A tryptophan, set on a helix among small hydrophobic residues and flanked by charged ones, is the landmark of this site on a sigma factor from Micromonospora. The binder is a nanobody, and each mutant is compared with the baseline, the best design so far. Every structure and outcome here comes from computation, with nothing measured at the bench.

Target sequence, possibly a single domain of the protein: MDGAEPAFEEFVRARWTSPVRYGYVLTGSPHDAADLAQEALARLGSAWPRVVRRDNPDAYVRTTMARLHISW

Starting nanobody: QVQLQESGGGLVQPGGSLRLSCAASGFTLSMYNTGWFRQAPGKEREFVAASYFLDRSTNYADSVKGRFTISTDNAKNTVYLQMNSLNSGDTAVYYCAAQNFLRSGPFDESTVRYWGQGTQVTVSS

Computed backbone of the complex, before any changes:
């Protein structure tokens, strides 16, 4: 899917601060927190139809960030 | 494979118009701050225009304000630069750029995540 769904974009605009704060907790760096949060939100975008119907998007982002951080 | 691909460049007479397109593949462009830079022969690459994801605001270099308009078509994963009232000072290679929307600060070369390959615009009589 090349374009983002409007509901996904509105979710991101409404909820972006939480992933950034969590990224700060994980990394201690505003630069790294922003990059970590961006990557996790991008992955949510690819999974959005499944996650919004069957799961919790906020929890998905947090779990993804924790897993990405361990890998970095 | 992440890619930005510009198109729409060419030769145009002074006072004319062109619309540049920049299509993204491998990522969702609408979730990035997007922009255009240009580089004239013998000069450094300079900022032209930007569109910001969070507040949907736009910003333009003083030299192009009122003449150029940045816009997006999210369904096509594409950003555009409409260029009107072109003059010889607009002759340059134009580059599409994408920046993580969560990076603070001005849209500049140090914060660009993805660059396009460039498309030539030539304004001559």
């Amino acid at each position: 899917m090349d374009g983002a769904e409007p509901a996904f974009e509105e979710f991101v605009r409404a909820r972006w601060t939480s992933p950034v704060r969590y990224g700060y907790v994980l990394t201690g760096s505003p630069h790294d927190a922003a990059d970590l949060a961006q990557e996790a939100l991008a992955r949510l975008g690819s999974a959005w139809p499944r996650v919004v119907r069957r799961d919790n998007p906020d929890a998905y982002v947090r779990t993804t960030m924790a897993r990405l951080h361990i890998s970095w | 494979q992440v890619q930005l691909q510009e198109s729409g460049g060419g030769l145009v007479q002074p006072g004319g118009s062109l619309r540049l397109s920049c299509a993204a593949s491998g990522f969702t462009l609408s979730m990035y701050n997007t922009g255009w830079f240009r580089q004239a022969p013998g000069k450094e690459r300079e900022f032209v225009a930007a569109s910001y994801f969070l507040d949907r605001s736009t910003n333009y270099a003083d030299s192009v304000k009122g003449r150029f308009t940045i816009s997006t078509d999210n369904a096509k994963n594409t950003v555009y630069l409409q260029m009107n009232s072109l003059n010889s000072g607009d002759t340059a290679v134009y580059y599409c750029a994408a920046q993580n929307f969560l990076r603070s600060g001005p849209f500049d070369e140090s914060t660009v995540r993805y660059w396009g390959q460039g498309t030539q615009v030539t304004v001559s009589s």

In the starting model, the nanobody's L54 (CDR2), F101 and L102 (CDR3) gather around that tryptophan, W16. Its M31 (CDR1) lies against target F8, L41 and A42, while its R56 and R103 form salt bridges with target E10 and D35, respectively. All mutations are in the nanobody.

## Tryptophan at 102

L102W, in CDR3, leaves predicted affinity about the same. The leucine touches target W16, V20, A34, A37 and Q38. The bulkier tryptophan keeps W16 and A34 and reaches target H31, while the nanobody's R103 loses its salt bridge. The new packing may offset these losses, but it brings no net gain, and L102 stays.

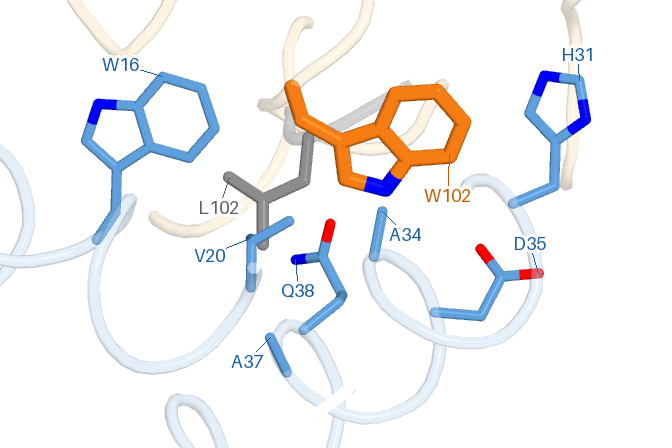
L102W near target W16, H31, A34 and Q38, with the old side chain in gray, the new one in orange and target residues in blue. Each close-up shows one of several predicted models, with close polar atoms joined by dashes; a bond that most other predictions lack is treated as absent in the text.

## Threonine at 53

F53T, in CDR2, is predicted to impair binding. The phenylalanine ring rests on target E9, V12 and R13, whereas threonine retains only the backbone hydrogen bond to R13. The nanobody's R56 also stops packing against R13. Lost packing is a plausible cause in this background, though threonine's branched shape could also matter. The baseline is unchanged.

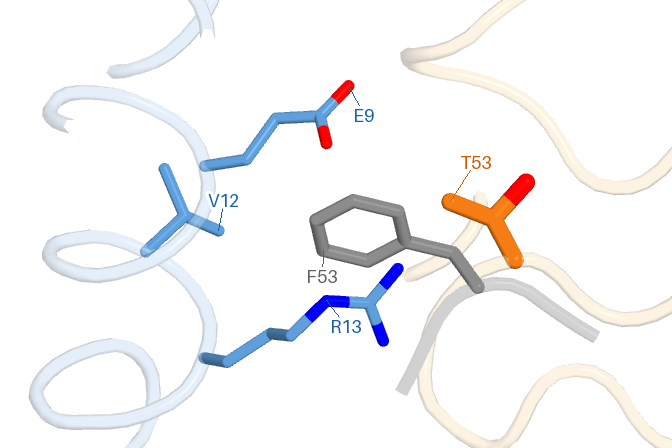
F53T beside target E9, V12 and R13.

## Tyrosine at 103

The CDR3 mutant R103Y performs on a par with the baseline in silico. Tyrosine preserves the hydrogen bond to target H31 but gives up arginine's packing there and its salt bridge with target D35. That charge pair therefore seems dispensable here, perhaps because water competes for it. With nothing gained, R103 remains.

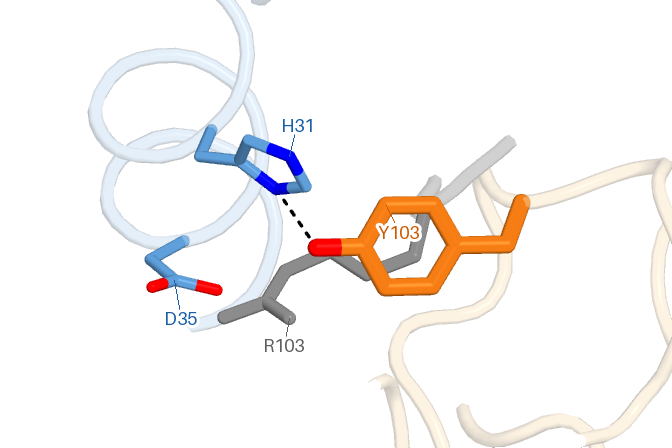
R103Y with target H31 and D35.

## Isoleucine at 30, leucine at 101

With S30I in CDR1 and F101L in CDR3, predicted affinity increases. Position 30 trades a hydrogen bond to target E9 for packing against F8 and E9. Position 101 keeps its backbone hydrogen bond to target Q38 but sheds the ring's contacts with V12, W16, Q38 and L41.

The neighbors adjust too: the nanobody's M31 reaches target V12, and its L54 and L102 gain backbone hydrogen bonds to target R13 and Q38, respectively. Isoleucine may cover more nonpolar surface while the smaller leucine lets the loops settle, but their contributions cannot be separated. Both mutations enter the baseline.

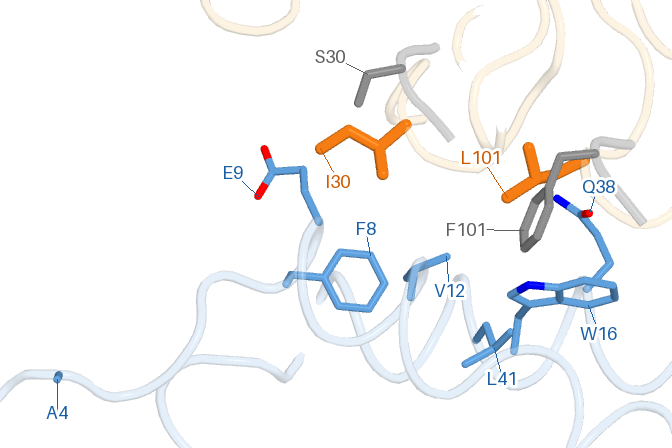
S30I and F101L among target F8, E9, V12, W16, Q38 and L41.

## Glutamine at 56

R56Q, in CDR2, makes no appreciable difference to predicted binding. Arginine lies against target R13 even though both are positive. Glutamine keeps that contact without the like charge, so the repulsion does not appear to be limiting. The baseline keeps R56.

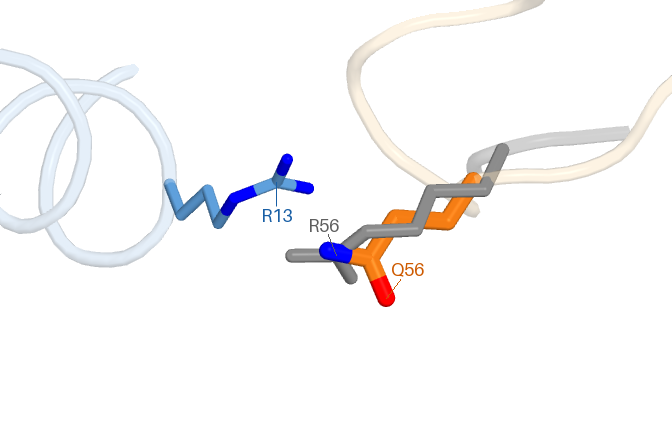
R56Q next to target R13.

## Glutamine at 101, tyrosine at 103

The CDR3 double mutant L101Q and R103Y underperforms in silico. Glutamine only grazes target V12 and Q38, and the backbone hydrogen bonds from nanobody positions 101 and 102 to Q38 disappear. Tyrosine engages target H31 in place of the D35 salt bridge. Since R103Y alone is neutral on the earlier baseline, suspicion falls on the polar glutamine. Neither mutation is kept.

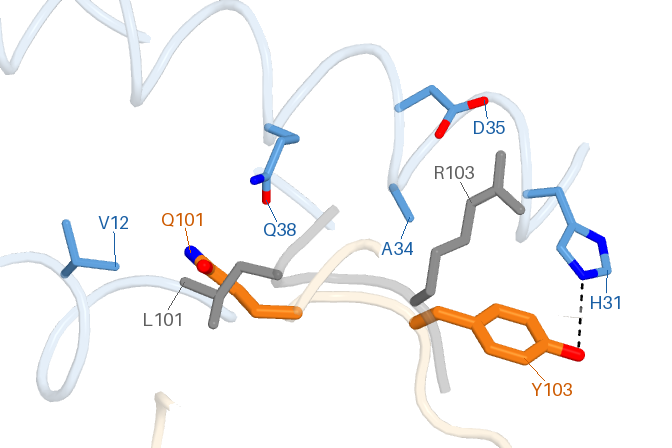
L101Q and R103Y with target V12, H31, D35 and Q38.

## Methionine at 102, lysine at 113

Predicted affinity decreases when L102M is paired with R113K, both in CDR3. Methionine still meets target W16 and A34 but loses A37 and Q38, including the backbone hydrogen bond. Lysine, although also positive, does not maintain arginine's salt bridge with target E39. Either of these conservative swaps could be responsible, and both are dropped.

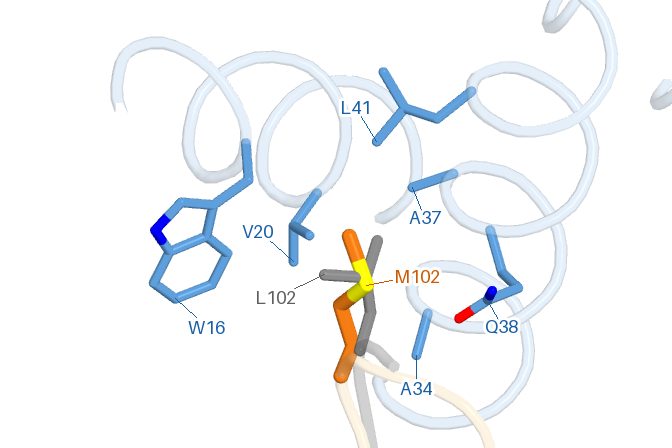
L102M near target W16, A34, A37 and Q38.

## Serine at 30, phenylalanine at 54

Together, I30S in CDR1 and L54F in CDR2 are predicted to impair binding. The restored serine has no stable contact where isoleucine covers target F8 and E9. Phenylalanine keeps target W16 and adds packing against V12 and R13, yet the nanobody's L102 loses its backbone bond to target Q38. The result fits a useful role for I30, although the larger ring may carry its own cost. The baseline stands.

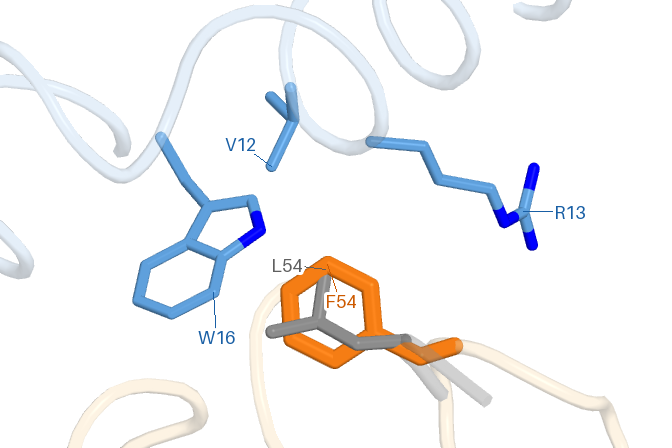
L54F against target V12, R13 and W16.

## Isoleucine at 32, tyrosine at 101

Combining Y32I in CDR1 with L101Y in CDR3 decreases predicted affinity. Position 32 only brushes target Q38 with either side chain. Tyrosine at 101 packs against target V12 and Q38, but the backbone hydrogen bonds from nanobody positions 101 and 102 to Q38 are lost. The ring may shift the loop out of register, though an effect of I32 cannot be excluded. Both mutations are discarded.

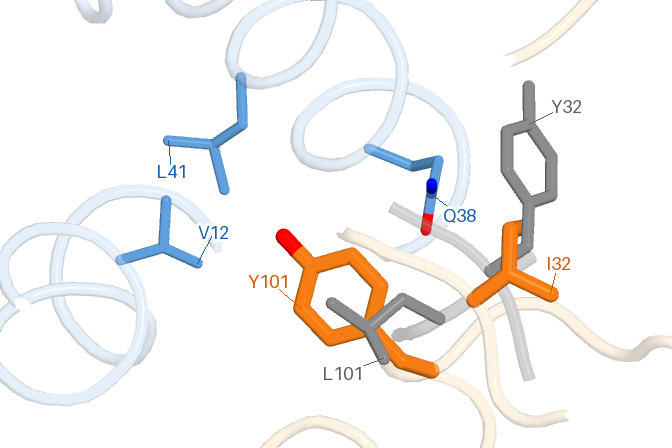
Y32I and L101Y with target V12, Q38 and L41.

## Isoleucine at 29, serine at 53

The mutant carrying L29I in CDR1 and F53S in CDR2 outperforms the baseline in silico. Position 29 has no lasting target contact before or after. Serine keeps the backbone hydrogen bond to target R13 and loses the ring's packing against E9, V12 and R13, much as threonine does.

The contacts do not explain the gain. The contrast with F53T could reflect serine's smaller size, the partner mutation or the changed background, so lost packing alone is a poor guide. Both mutations are carried forward.

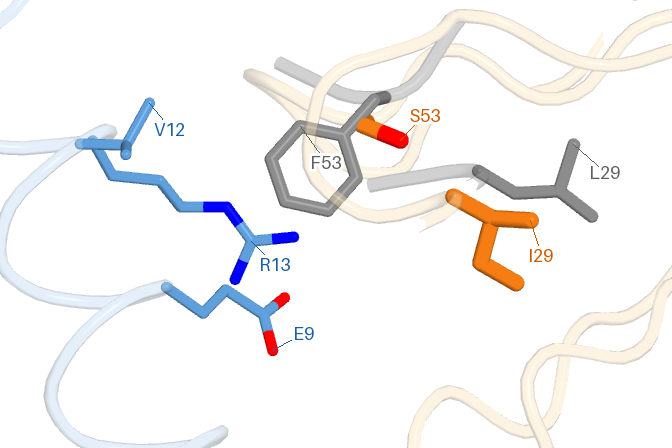
L29I and F53S, shown with target E9, V12 and R13.

## Leucine at 30, methionine at 102

I30L in CDR1 with L102M in CDR3 is predicted to impair binding severely. Leucine at 30 still covers target F8 and E9 and adds A4. Methionine reaches target V20 but again loses A37, Q38 and the backbone hydrogen bond to Q38. Its presence in both this mutant and the earlier pairing with R113K makes it the likelier culprit, though it is never tested alone. I30 and L102 remain.

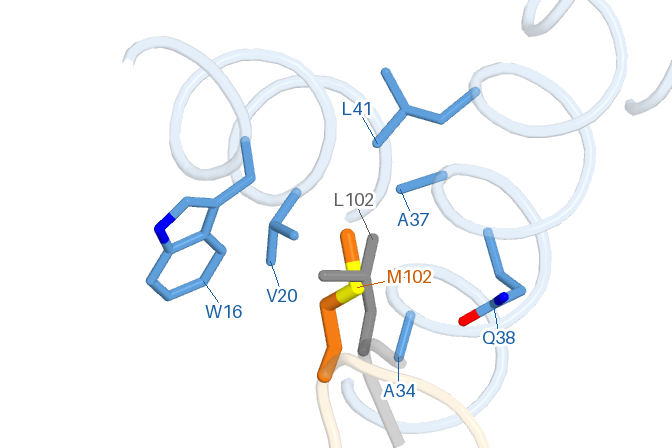
L102M among target W16, V20, A34, A37 and Q38.

## Leucine at 100, glutamine at 101

With N100L and L101Q, neighbors in CDR3, predicted affinity decreases sharply. In the baseline, N100 leans on target Q38 and the backbone of L101 hydrogen-bonds to it. The mutant cannot be placed reliably on the target, so its contacts are unknown. Swapping the polar and nonpolar positions may disturb the loop's fit around Q38. Neither mutation is adopted.

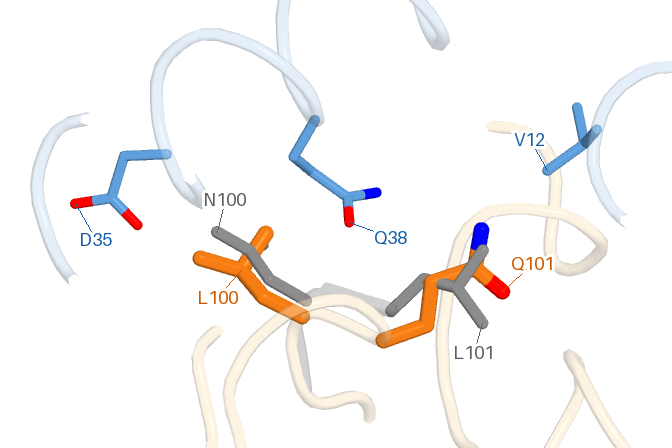
N100L and L101Q with target V12, D35 and Q38.

## Glutamate at 54

L54E, in CDR2, underperforms by a wide margin in silico. Leucine lies against target W16 and makes a backbone hydrogen bond to R13, while the mutant yields no trustworthy binding geometry. A carboxylate is costly to strip of water and probably makes a poor cover for the tryptophan, even with a target arginine nearby. L54 is retained.

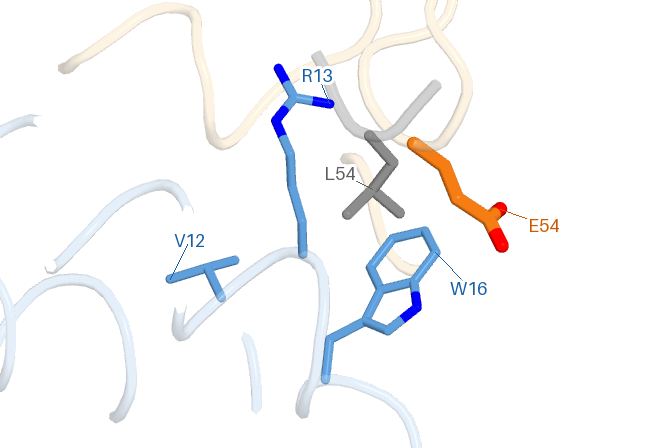
L54E with target V12, R13 and W16.

## Asparagine at 56, serine at 100

Predicted affinity holds roughly steady with R56N in CDR2 and N100S in CDR3. In this baseline, R56 forms a salt bridge with target E9 and lies along R13; asparagine replaces these contacts with a hydrogen bond to R13. Serine at 100 preserves the packing against target Q38. Both positions seem to accept smaller polar residues, but the baseline stays as it is.

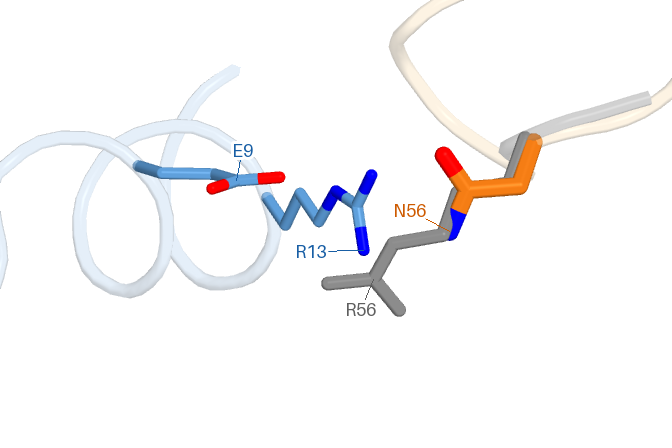
R56N near target E9 and R13.

## Asparagine at 31

M31N, in CDR1, greatly decreases predicted affinity. Methionine nestles among target F8, V12, Q38, L41 and A42, and its backbone hydrogen-bonds to Q38. With asparagine, the modelled complex is too uncertain to interpret. A short polar amide is probably unable to fill this largely hydrophobic patch as a long, flexible methionine does. M31 stays.

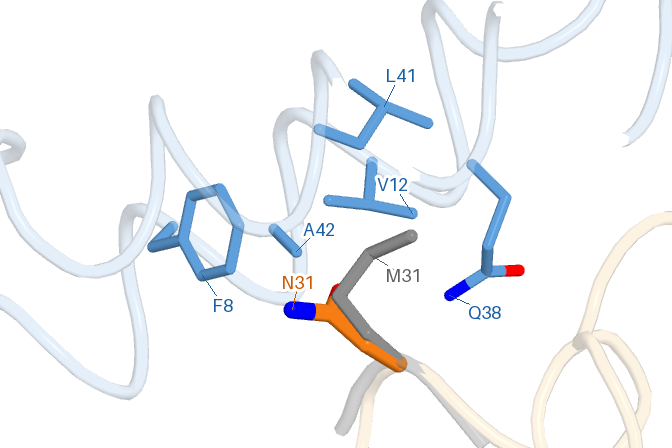
M31N with target F8, V12, Q38, L41 and A42.

## Glycine at 56, phenylalanine at 101

R56G in CDR2 and the reversion L101F in CDR3 are jointly predicted to impair binding. Glycine gives up the contacts with target E9 and R13. Phenylalanine regains packing against target V12, Q38 and L41, but the nanobody's L102 loses its backbone bond to Q38. This fits the idea that a ring at 101 displaces its neighbor, although glycine's missing side chain and flexibility may also count. The mutant is set aside.

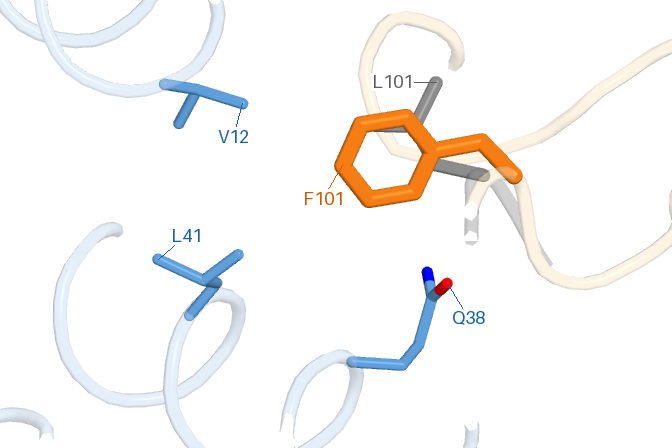
L101F beside target V12, Q38 and L41.

## Phenylalanine at 32

Y32F, in CDR1, is predicted to improve binding. The mutation removes only a hydroxyl, and either ring makes just glancing contact with target Q38. The gain belongs to this single change, but the contacts offer no explanation for it. F32 joins the baseline.

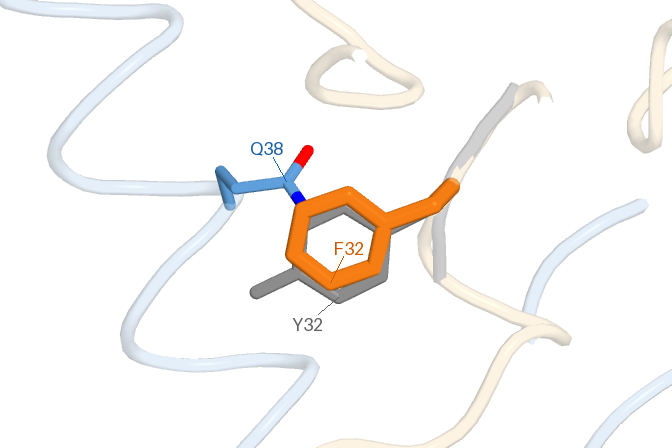
Y32F near target Q38.

## The resulting nanobody

The best design overall carries L29I, S30I, Y32F, F53S and F101L. It far outperforms the starting nanobody in silico, and its interface is predicted with confidence.

Final sequence: QVQLQESGGGLVQPGGSLRLSCAASGFTIIMFNTGWFRQAPGKEREFVAASYSLDRSTNYADSVKGRFTISTDNAKNTVYLQMNSLNSGDTAVYYCAAQNLLRSGPFDESTVRYWGQGTQVTVSS

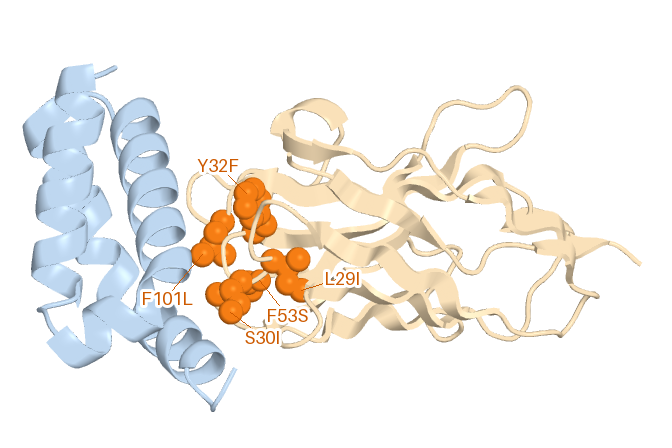
The final complex, with the target in pale blue, the nanobody in pale orange and side chains that differ from the start as orange spheres.

The predictions favor aliphatic side chains on this target's helices: the nanobody's I30 against target E5, F8 and E9, its M31 among target F8, V12, L41 and A42, and its L54 and L102 on target W16. They also favor backbone hydrogen bonds from nanobody positions 53 and 54 to target R13, and from 31, 101 and 102 to target Q38. Leucines at 101 and 102 appear to suit this arrangement. Every mutant seen to lose the backbone bond at 102 underperforms, although each carries more than one mutation.

The best model also has phenylalanine at 32 and serine at 53 paired with isoleucine at 29, for reasons the contacts leave open. Nanobody positions 56, 100 and 103 accept other polar residues, and the salt bridges at 56 and 103 appear optional. What the predictions disfavor most clearly is a polar or charged replacement at a hydrophobic anchor, such as asparagine at 31 or glutamate at 54. On the less direct evidence of paired mutations, they also argue against methionine at 102 and against glutamine or an aromatic ring at 101, even when the ring adds packing.